The binder covers a surface of a Campylobacterota choline kinase that runs from strands and loops near the N-terminus to a helix at the C-terminus. The binder is an 86-residue minibinder that meets this surface with two helices. All structures and binding effects described here come from computation, not measurement.

Target sequence: MIARLKKHLFFKNKTIDSCTLLENQGYCNENYLVVANGVKYIVRKLLQEDIDRDFEWKVQNVTYKQGIAAEPLVFDKANGFMVFAFLEGEHKRKLDKNDVQCLAETLKKLHSISIDAKPIELQIKNKTDEVQKAFKTIENYPKEYVLCHNDLNPQNIFFPNDVKFIDFEYASVNDRYFDLACVCVEFGLNQADEAYMLVSYFGKIEWEKEKLKAYKVIYKALCKQWFYTC

Starting binder sequence: GKAEQIAALEAQLAVIKAEVKRFQQEYRDLSEEKAKAQARYAGDPERLAAIVAEIDGQQEQVYQSFKRLMEVRRAVIRALEELQNS

The two are predicted to dock like this:
């Protein structure tokens, strides 16, 4: 990793003091804490070739400007890495009410970003009956297309208070309920915590419960498909 | 020492990486078996349904084993971060 970083002008004239693999959200991603001239950076090694890295970089920049993501510093497409400013905070698996409210506020900011891109088409090969029913269910609801992160597991979220997201490689225009379902599943929210998150997010006590339930099924199936194709 | 502890954790990550590849391959092999069963037993829907259900159960077990292994991987990486920051 260090030799790869040294190829870019940003690091060429710096002493790299350390390069440490960090806990990450997925098997297909590698994030490093790099200390250079005493300054901390987050470096992401770009492992998947079929991802639109120009779109990811665009998303990183617009989310940073909204105050919900790390500052993008370097995109070296040729050498396959991105560099971000270091984020303070912690990854949490158990959320208190303040955490849930702040997470909902950051989700609202993300989903308010206007971006011009074709909406994703969710594709699952070898659908079970349950998954097929879930896809039929979501067809009964209007599409609520927004900029979604699509991978909101605990390792991609920094707490407390000023909640920030990392790793936008799977970001796309998608239905807002996909991100909401992802959070519910990944944090194992019980019915009360789920309701609190959704009330905080929507600012009202009503939402499409069957749509959310269907997207949870779809999300879980996509995670399984992701497992055997990585 | 600290260096020996770091090396042991890094070796554990390499073992985990190999185990992930084995689970992925096992899952794909079961998918191939399911496809062969569809072609072989197209004229025997009751037998085909039983074979598919058994393969689906095996694939679910493989996936759950992978998910448990990922929890172990997260713990190993966290321990490595703590040693390197101590």
């Amino acid at each position: 990793m260090i030799a790869r970083l040294k190829k870019h002008l940003f690091f060429k004239n710096k002493t790299i003091d350390s390069c440490t693999l960090l806990e990450n959200q997925g098997y297909c991603n590698e994030n490093y804490l790099v200390v250079a001239n005493g300054v901390k950076y987050i470096v992401r090694k770009l492992l998947q070739e079929d991802i639109d890295r120009d779109f990811e970089w665009k998303v990183q920049n617009v989310t940073y400007k909204q105050g919900i993501a790390a500052e993008p510093l370097v995109f070296d497409k040729a050498n396959g890495f991105m560099v971000f400013a270091f984020l303070e905070g912690e990854h949490k698996r158990k959320l208190d009410k303040n955490d849930v409210q702040c997470l909902a506020e950051t989700l609202k900011k993300l989903h308010s970003i206007s971006i011009d891109a074709k909406p994703i088409e969710l594709q699952i090969k070898n659908k079970t009956d349950e998954v097929q029913k879930a896809f039929k269910t979501i067809e009964n609801y209007p599409k609520e297309y927004v900029l979604c992160h699509n991978d909101l597991n605990p390792q991609n979220i920094f707490f407390p208070n000023d909640v920030k997201f990392i790793d936008f490689e799977y970001a796309s225009v998608n239905d807002r309920y996909f991100d909401l379902a992802c959070v519910c599943v990944e944090f194992g929210l019980n019915q009360a915590d789920e309701a609190y998150m959704l009330v905080s997010y929507f600012g009202k006590i009503e939402w499409e419960k069957e749509k959310l339930k269907a997207y949870k099924v779809i999300y879980k199936a996509l995670c399984k498909q992701w497992f055997y194709t990585c | 020492g600290k260096a020996e502890q770091i090396a042991a954790l890094e070796a554990q990550l390499a073992v985990i990486k190999a185990e992930v590849k084995r689970f992925q391959q096992e899952y794909r092999d079961l998918s191939e078996e399911k496809a062969k069963a569809q072609a072989r037993y197209a004229g025997d829907p009751e037998r085909l349904a039983a074979i598919v259900a058994e393969i689906d159960g095996q694939q679910e077990q493989v996936y759950q084993s992978f998910k448990r292994l990922m929890e172990v991987r997260r713990a190993v990486i966290r321990a490595l971060e703590e040693l390197q920051n101590s």

Each mutant is compared with the working design, the best binder up to that point, which is initially the starting sequence.

As a variant of the working design, R28->E is predicted to be a far weaker binder. R28, on binder helix 1, hydrogen-bonds to the backbone of target Y228, whereas the mutant cannot be placed reliably on the target. Glutamate reverses the charge and cannot donate a hydrogen bond, and either difference may matter here.

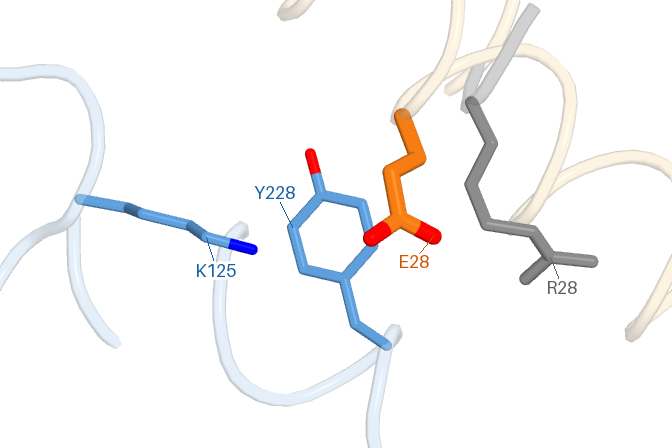
R28->E is shown with target K125 and Y228, with the old side chain in gray, the new one in orange and target residues in blue. The close-ups each come from a single predicted structure, whose polar contacts are dashed; the discussion ignores those that don't recur across predictions.

Were the binder to take on E71->Q, the expected result would be a loss of binding. E71, on helix 2, forms a salt bridge with target R93. Glutamine has a similar size but no charge, and the mutant's binding mode is uncertain, which suggests that the attraction to R93 helps position the starting design.

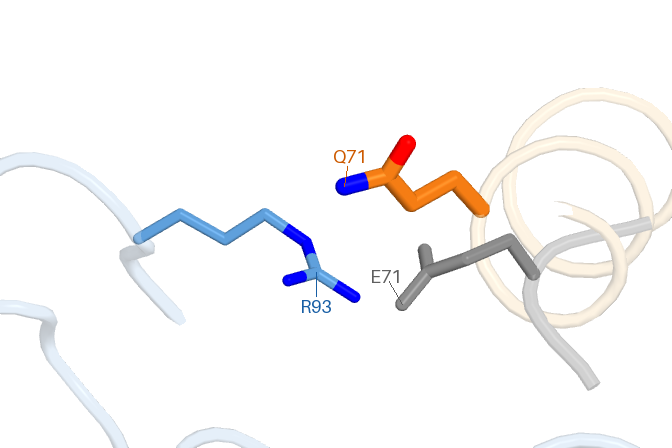
E71->Q is shown with target R93.

Modelling I77->N suggests much poorer binding to the target. I77, on helix 2, rests against target L22 and E23, and no dependable complex emerges with asparagine. A small polar amide is probably a poor partner for the leucine and for the aliphatic part of the glutamate.

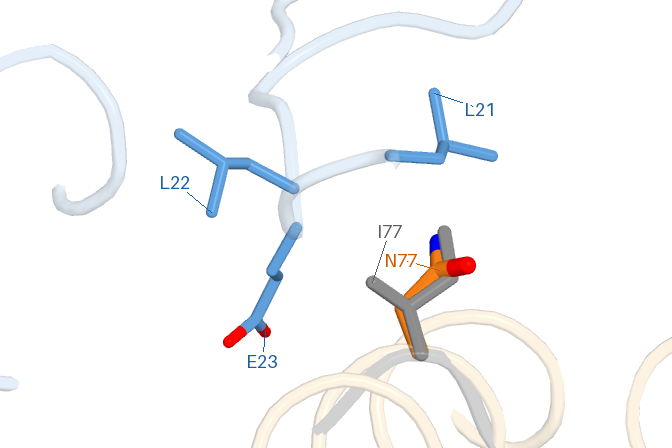
I77->N is shown with target L21, L22 and E23, with the mutant laid onto the earlier design's pose.

The interaction made by the mutant with F23->L and D56->E is predicted to gain strength over the working design. On helix 1, leucine packs against target F227 as phenylalanine does. On helix 2, D56 has no persistent contact, while the longer glutamate just reaches target T128. The salt bridge from binder E71 to target R93 is lost. These contacts do not readily explain the gain, and neither replacement can be credited alone. Both are carried forward.

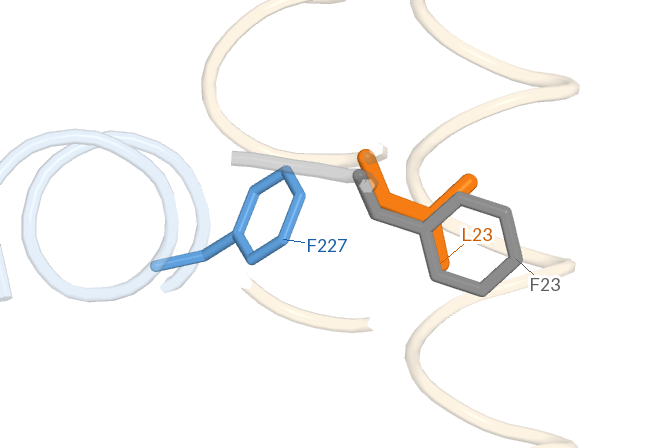
F23->L is shown with target F227.

As a variant of the updated working design, A14->E is computed to be about equally effective. Neither residue at this helix 1 position makes lasting contact with the target, which probably explains the tolerance. Binder Q84 loses its contact with target T20 at no evident cost, and A14 is retained.

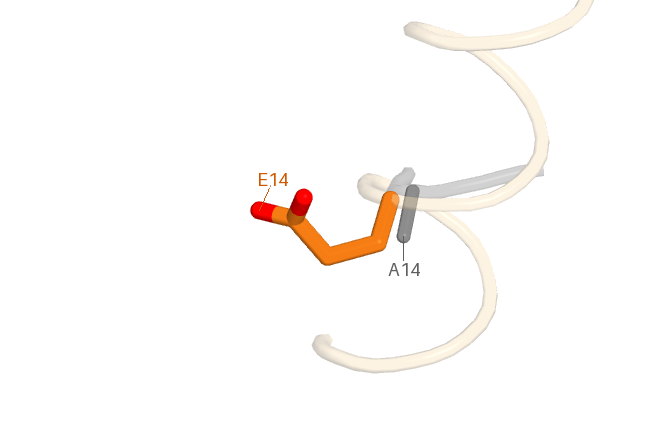
A14->E is shown with no target residue close enough to be drawn.

Were the binder to take on K21->W and E56->Q, the predicted result would be a large loss of binding. Binder K21, on helix 1, only grazes target Y27, and binder E56 only grazes target T128, yet the mutant has no well-defined placement. Such light contacts do not account for the loss. The bulk of tryptophan or the removal of either charge could be responsible.

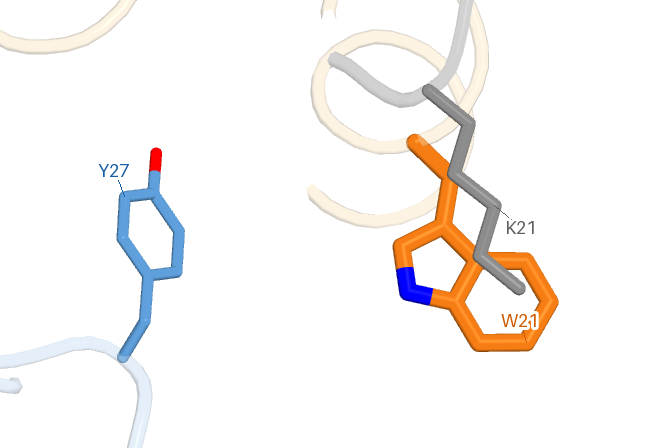
K21->W is shown with target Y27.

Modelling E81->Y suggests better binding to the target. E81, near the end of helix 2, touches target T20 but puts a negative charge close to target E23. Tyrosine lies against target T20, L22 and L33, and the salt bridge between binder E71 and target R93 returns. The ring plausibly helps both by covering a largely nonpolar patch and by removing the repulsion. Y81 joins the working design.

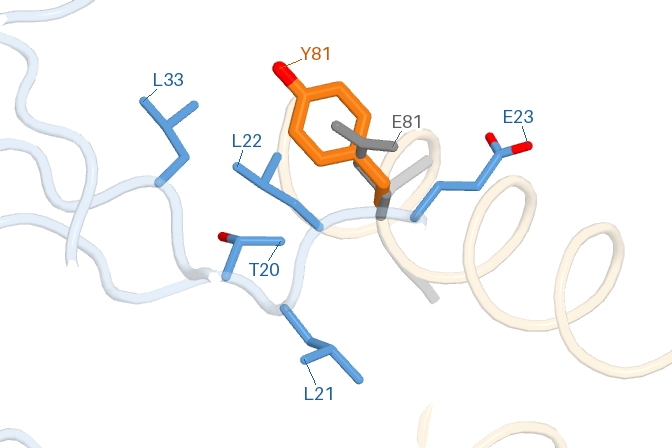
E81->Y is shown with target T20, L21, L22, E23 and L33.

The interaction made by the Y63->S mutant is predicted to lose much of its strength against the working design. Y63, on helix 2, packs against K224 and F227 of the target's C-terminal helix. With serine the complex is poorly defined, probably because so short a side chain cannot fill the space of the ring.

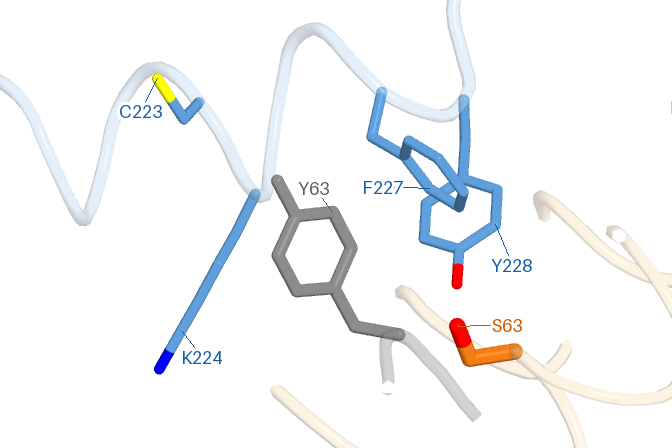
Y63->S is shown with target C223, K224, F227 and Y228.

As a variant of the working design, the mutant with Q24->E and F66->N is expected to be a much weaker binder. Q24, on helix 1, hydrogen-bonds to the backbone of target F227 and C230 and packs against F227 and Y228. F66 meets the same F227 from helix 2. The mutant finds no reliable orientation. Glutamate lacks the amide's hydrogen-bond donor and asparagine lacks the ring's nonpolar surface, so either replacement or both could explain the loss.

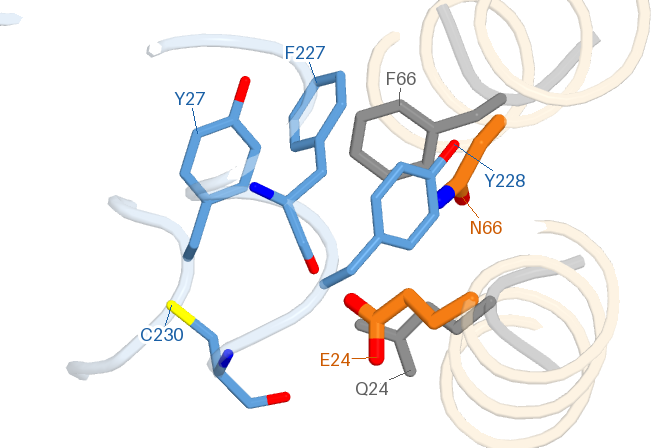
Q24->E and F66->N are shown with target Y27, F227, Y228 and C230.

Were the binder to take on V20->I and I77->L, the computed result would be essentially no change in binding. On helix 1, I20 keeps the valine's contact with target Y27. Binder L77 still touches target L21 and E23 but exchanges L22 for Q25. Elsewhere, binder M70 gains contact with target G26, and binder R73 loses a hydrogen bond to target N24. Similar aliphatic residues appear acceptable at these sites, at least as a pair. V20 and I77 are retained.

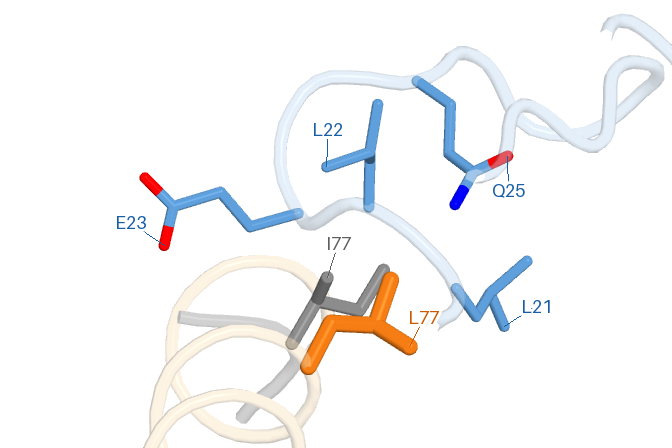
I77->L is shown with target L21, L22, E23 and Q25.

Modelling R28->D suggests far poorer binding to the target. Aspartate still packs against target Y228 and hydrogen-bonds to it, in place of the arginine's bond to the backbone, but the binder shifts. Binder F66 gains contacts with target W226 and C230, and binder K67 forms a salt bridge with target E186. In exchange, binder V20 and V62 leave target Y27 and F227, respectively, and the salt bridge from binder E60 to target K224 breaks. Since both acidic replacements fare badly, position 28 seems ill suited to a carboxylate.

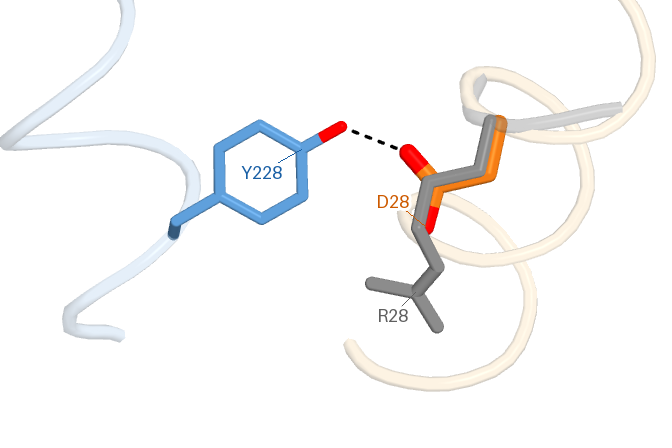
R28->D is shown with target Y228, with the old binder laid onto the new pose.

The interaction made by the mutant with Y27->M and Y81->E is predicted to fall far below the strength of the working design. The binder's own Y27, on helix 1, lies against target F227 and Y228, while Y81 covers target T20, L22 and L33. Without the two rings, no trustworthy binding mode is found. Y81->E undoes an earlier gain, and the size of the loss hints that methionine at position 27 adds a cost of its own.

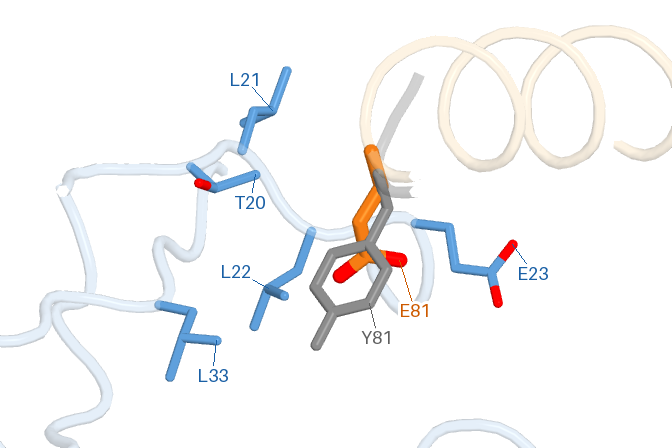
Y81->E is shown with target T20, L21, L22, E23 and L33.

As a variant of the working design, S31->I is predicted to be a far stronger binder. S31, on helix 1, makes no sustained contact, whereas isoleucine packs against target N126 and Y228. Binder E56 also settles against target T128. The larger, branched side chain probably extends the nonpolar contact around Y228 onto previously unused surface. I31 is carried forward.

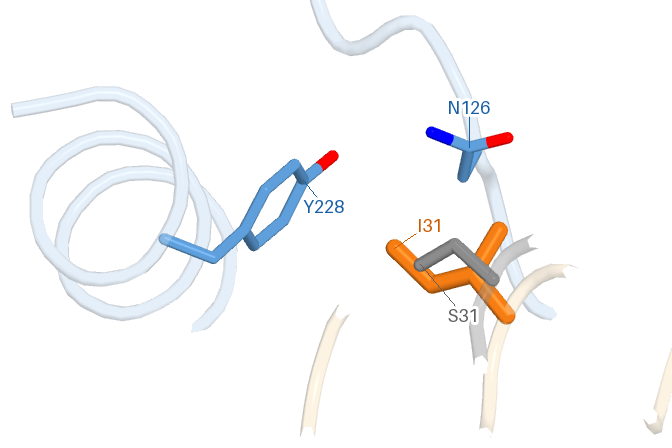
S31->I is shown with target N126 and Y228.

Were the binder to take on I31->T and V62->E, the expected result would be a severe loss of binding. Threonine loses target Y228 and only brushes N126. On helix 2, V62 packs against target F227, which glutamate scarcely touches. Binder R28 and E56 stop packing against target Y228 and T128, respectively, and binder E71 loses its salt bridge, although binder R73 gains a hydrogen bond to the backbone of target G26. Both replacements bring polar groups to an aromatic patch, a likely cause of the loss, but their shares cannot be separated.

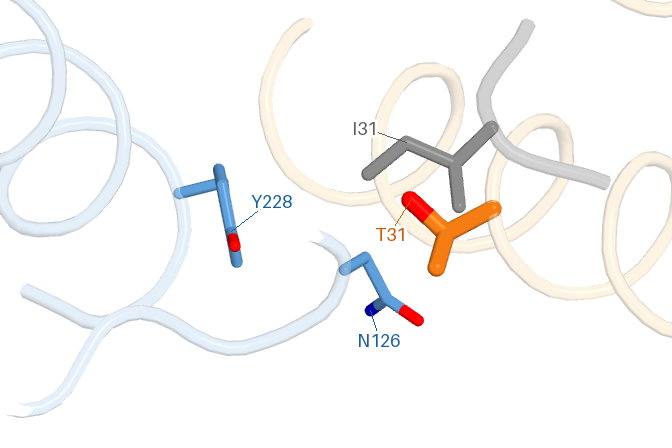
I31->T is shown with target N126 and Y228.

Modelling R74->H suggests roughly unchanged binding to the target. R74, on helix 2, sits near the like charge of target R93. Histidine instead hydrogen-bonds to the backbone of target E23 and touches target Q155, while binder M70 loses contact with target Y27. These changes may offset one another, and R74 is retained.

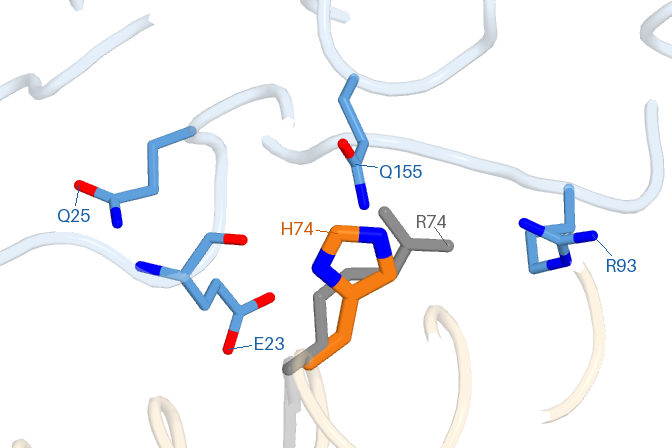
R74->H is shown with target E23, Q25, R93 and Q155.

The best design overall carries F23->L, S31->I, D56->E and E81->Y. It is predicted to bind far better than the starting design, and its interface is modelled with confidence.

Final binder sequence: GKAEQIAALEAQLAVIKAEVKRLQQEYRDLIEEKAKAQARYAGDPERLAAIVAEIEGQQEQVYQSFKRLMEVRRAVIRALYELQNS

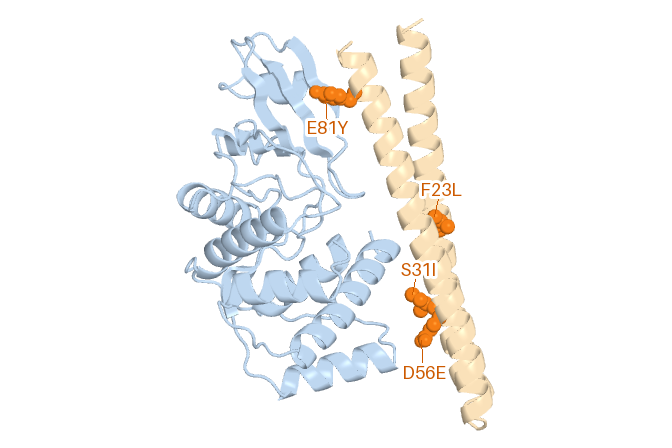
The whole final complex is shown with the target in pale blue, the binder in pale orange and the side chains that differ from the start as orange spheres.

The predictions favor a binder that covers two largely nonpolar patches on this target. At the first, target F227 and Y228 are surrounded by the binder's aromatic Y27, Y63 and F66 and aliphatic L23, I31 and V62, while binder Q24 and R28 hydrogen-bond to the adjoining target backbone. Single replacements support a branched hydrophobic residue at 31, a large ring at 63 and arginine over an acid at 28. The evidence for the other positions comes from paired replacements. At the second patch, around target T20, L22 and L33, the predictions favor an aliphatic residue at binder position 77 and tyrosine at 81.

Around these patches, the modelled complex pairs binder E60, E71 and R78 with the opposite charges of target K224, R93 and E23, although only E71 is tested directly. Binder positions 14 and 74 tolerate the replacements tried. The predictions disfavor acidic residues at 28 and 81, loss of the charge at 71, and small or polar side chains in place of the hydrophobic residues on either patch.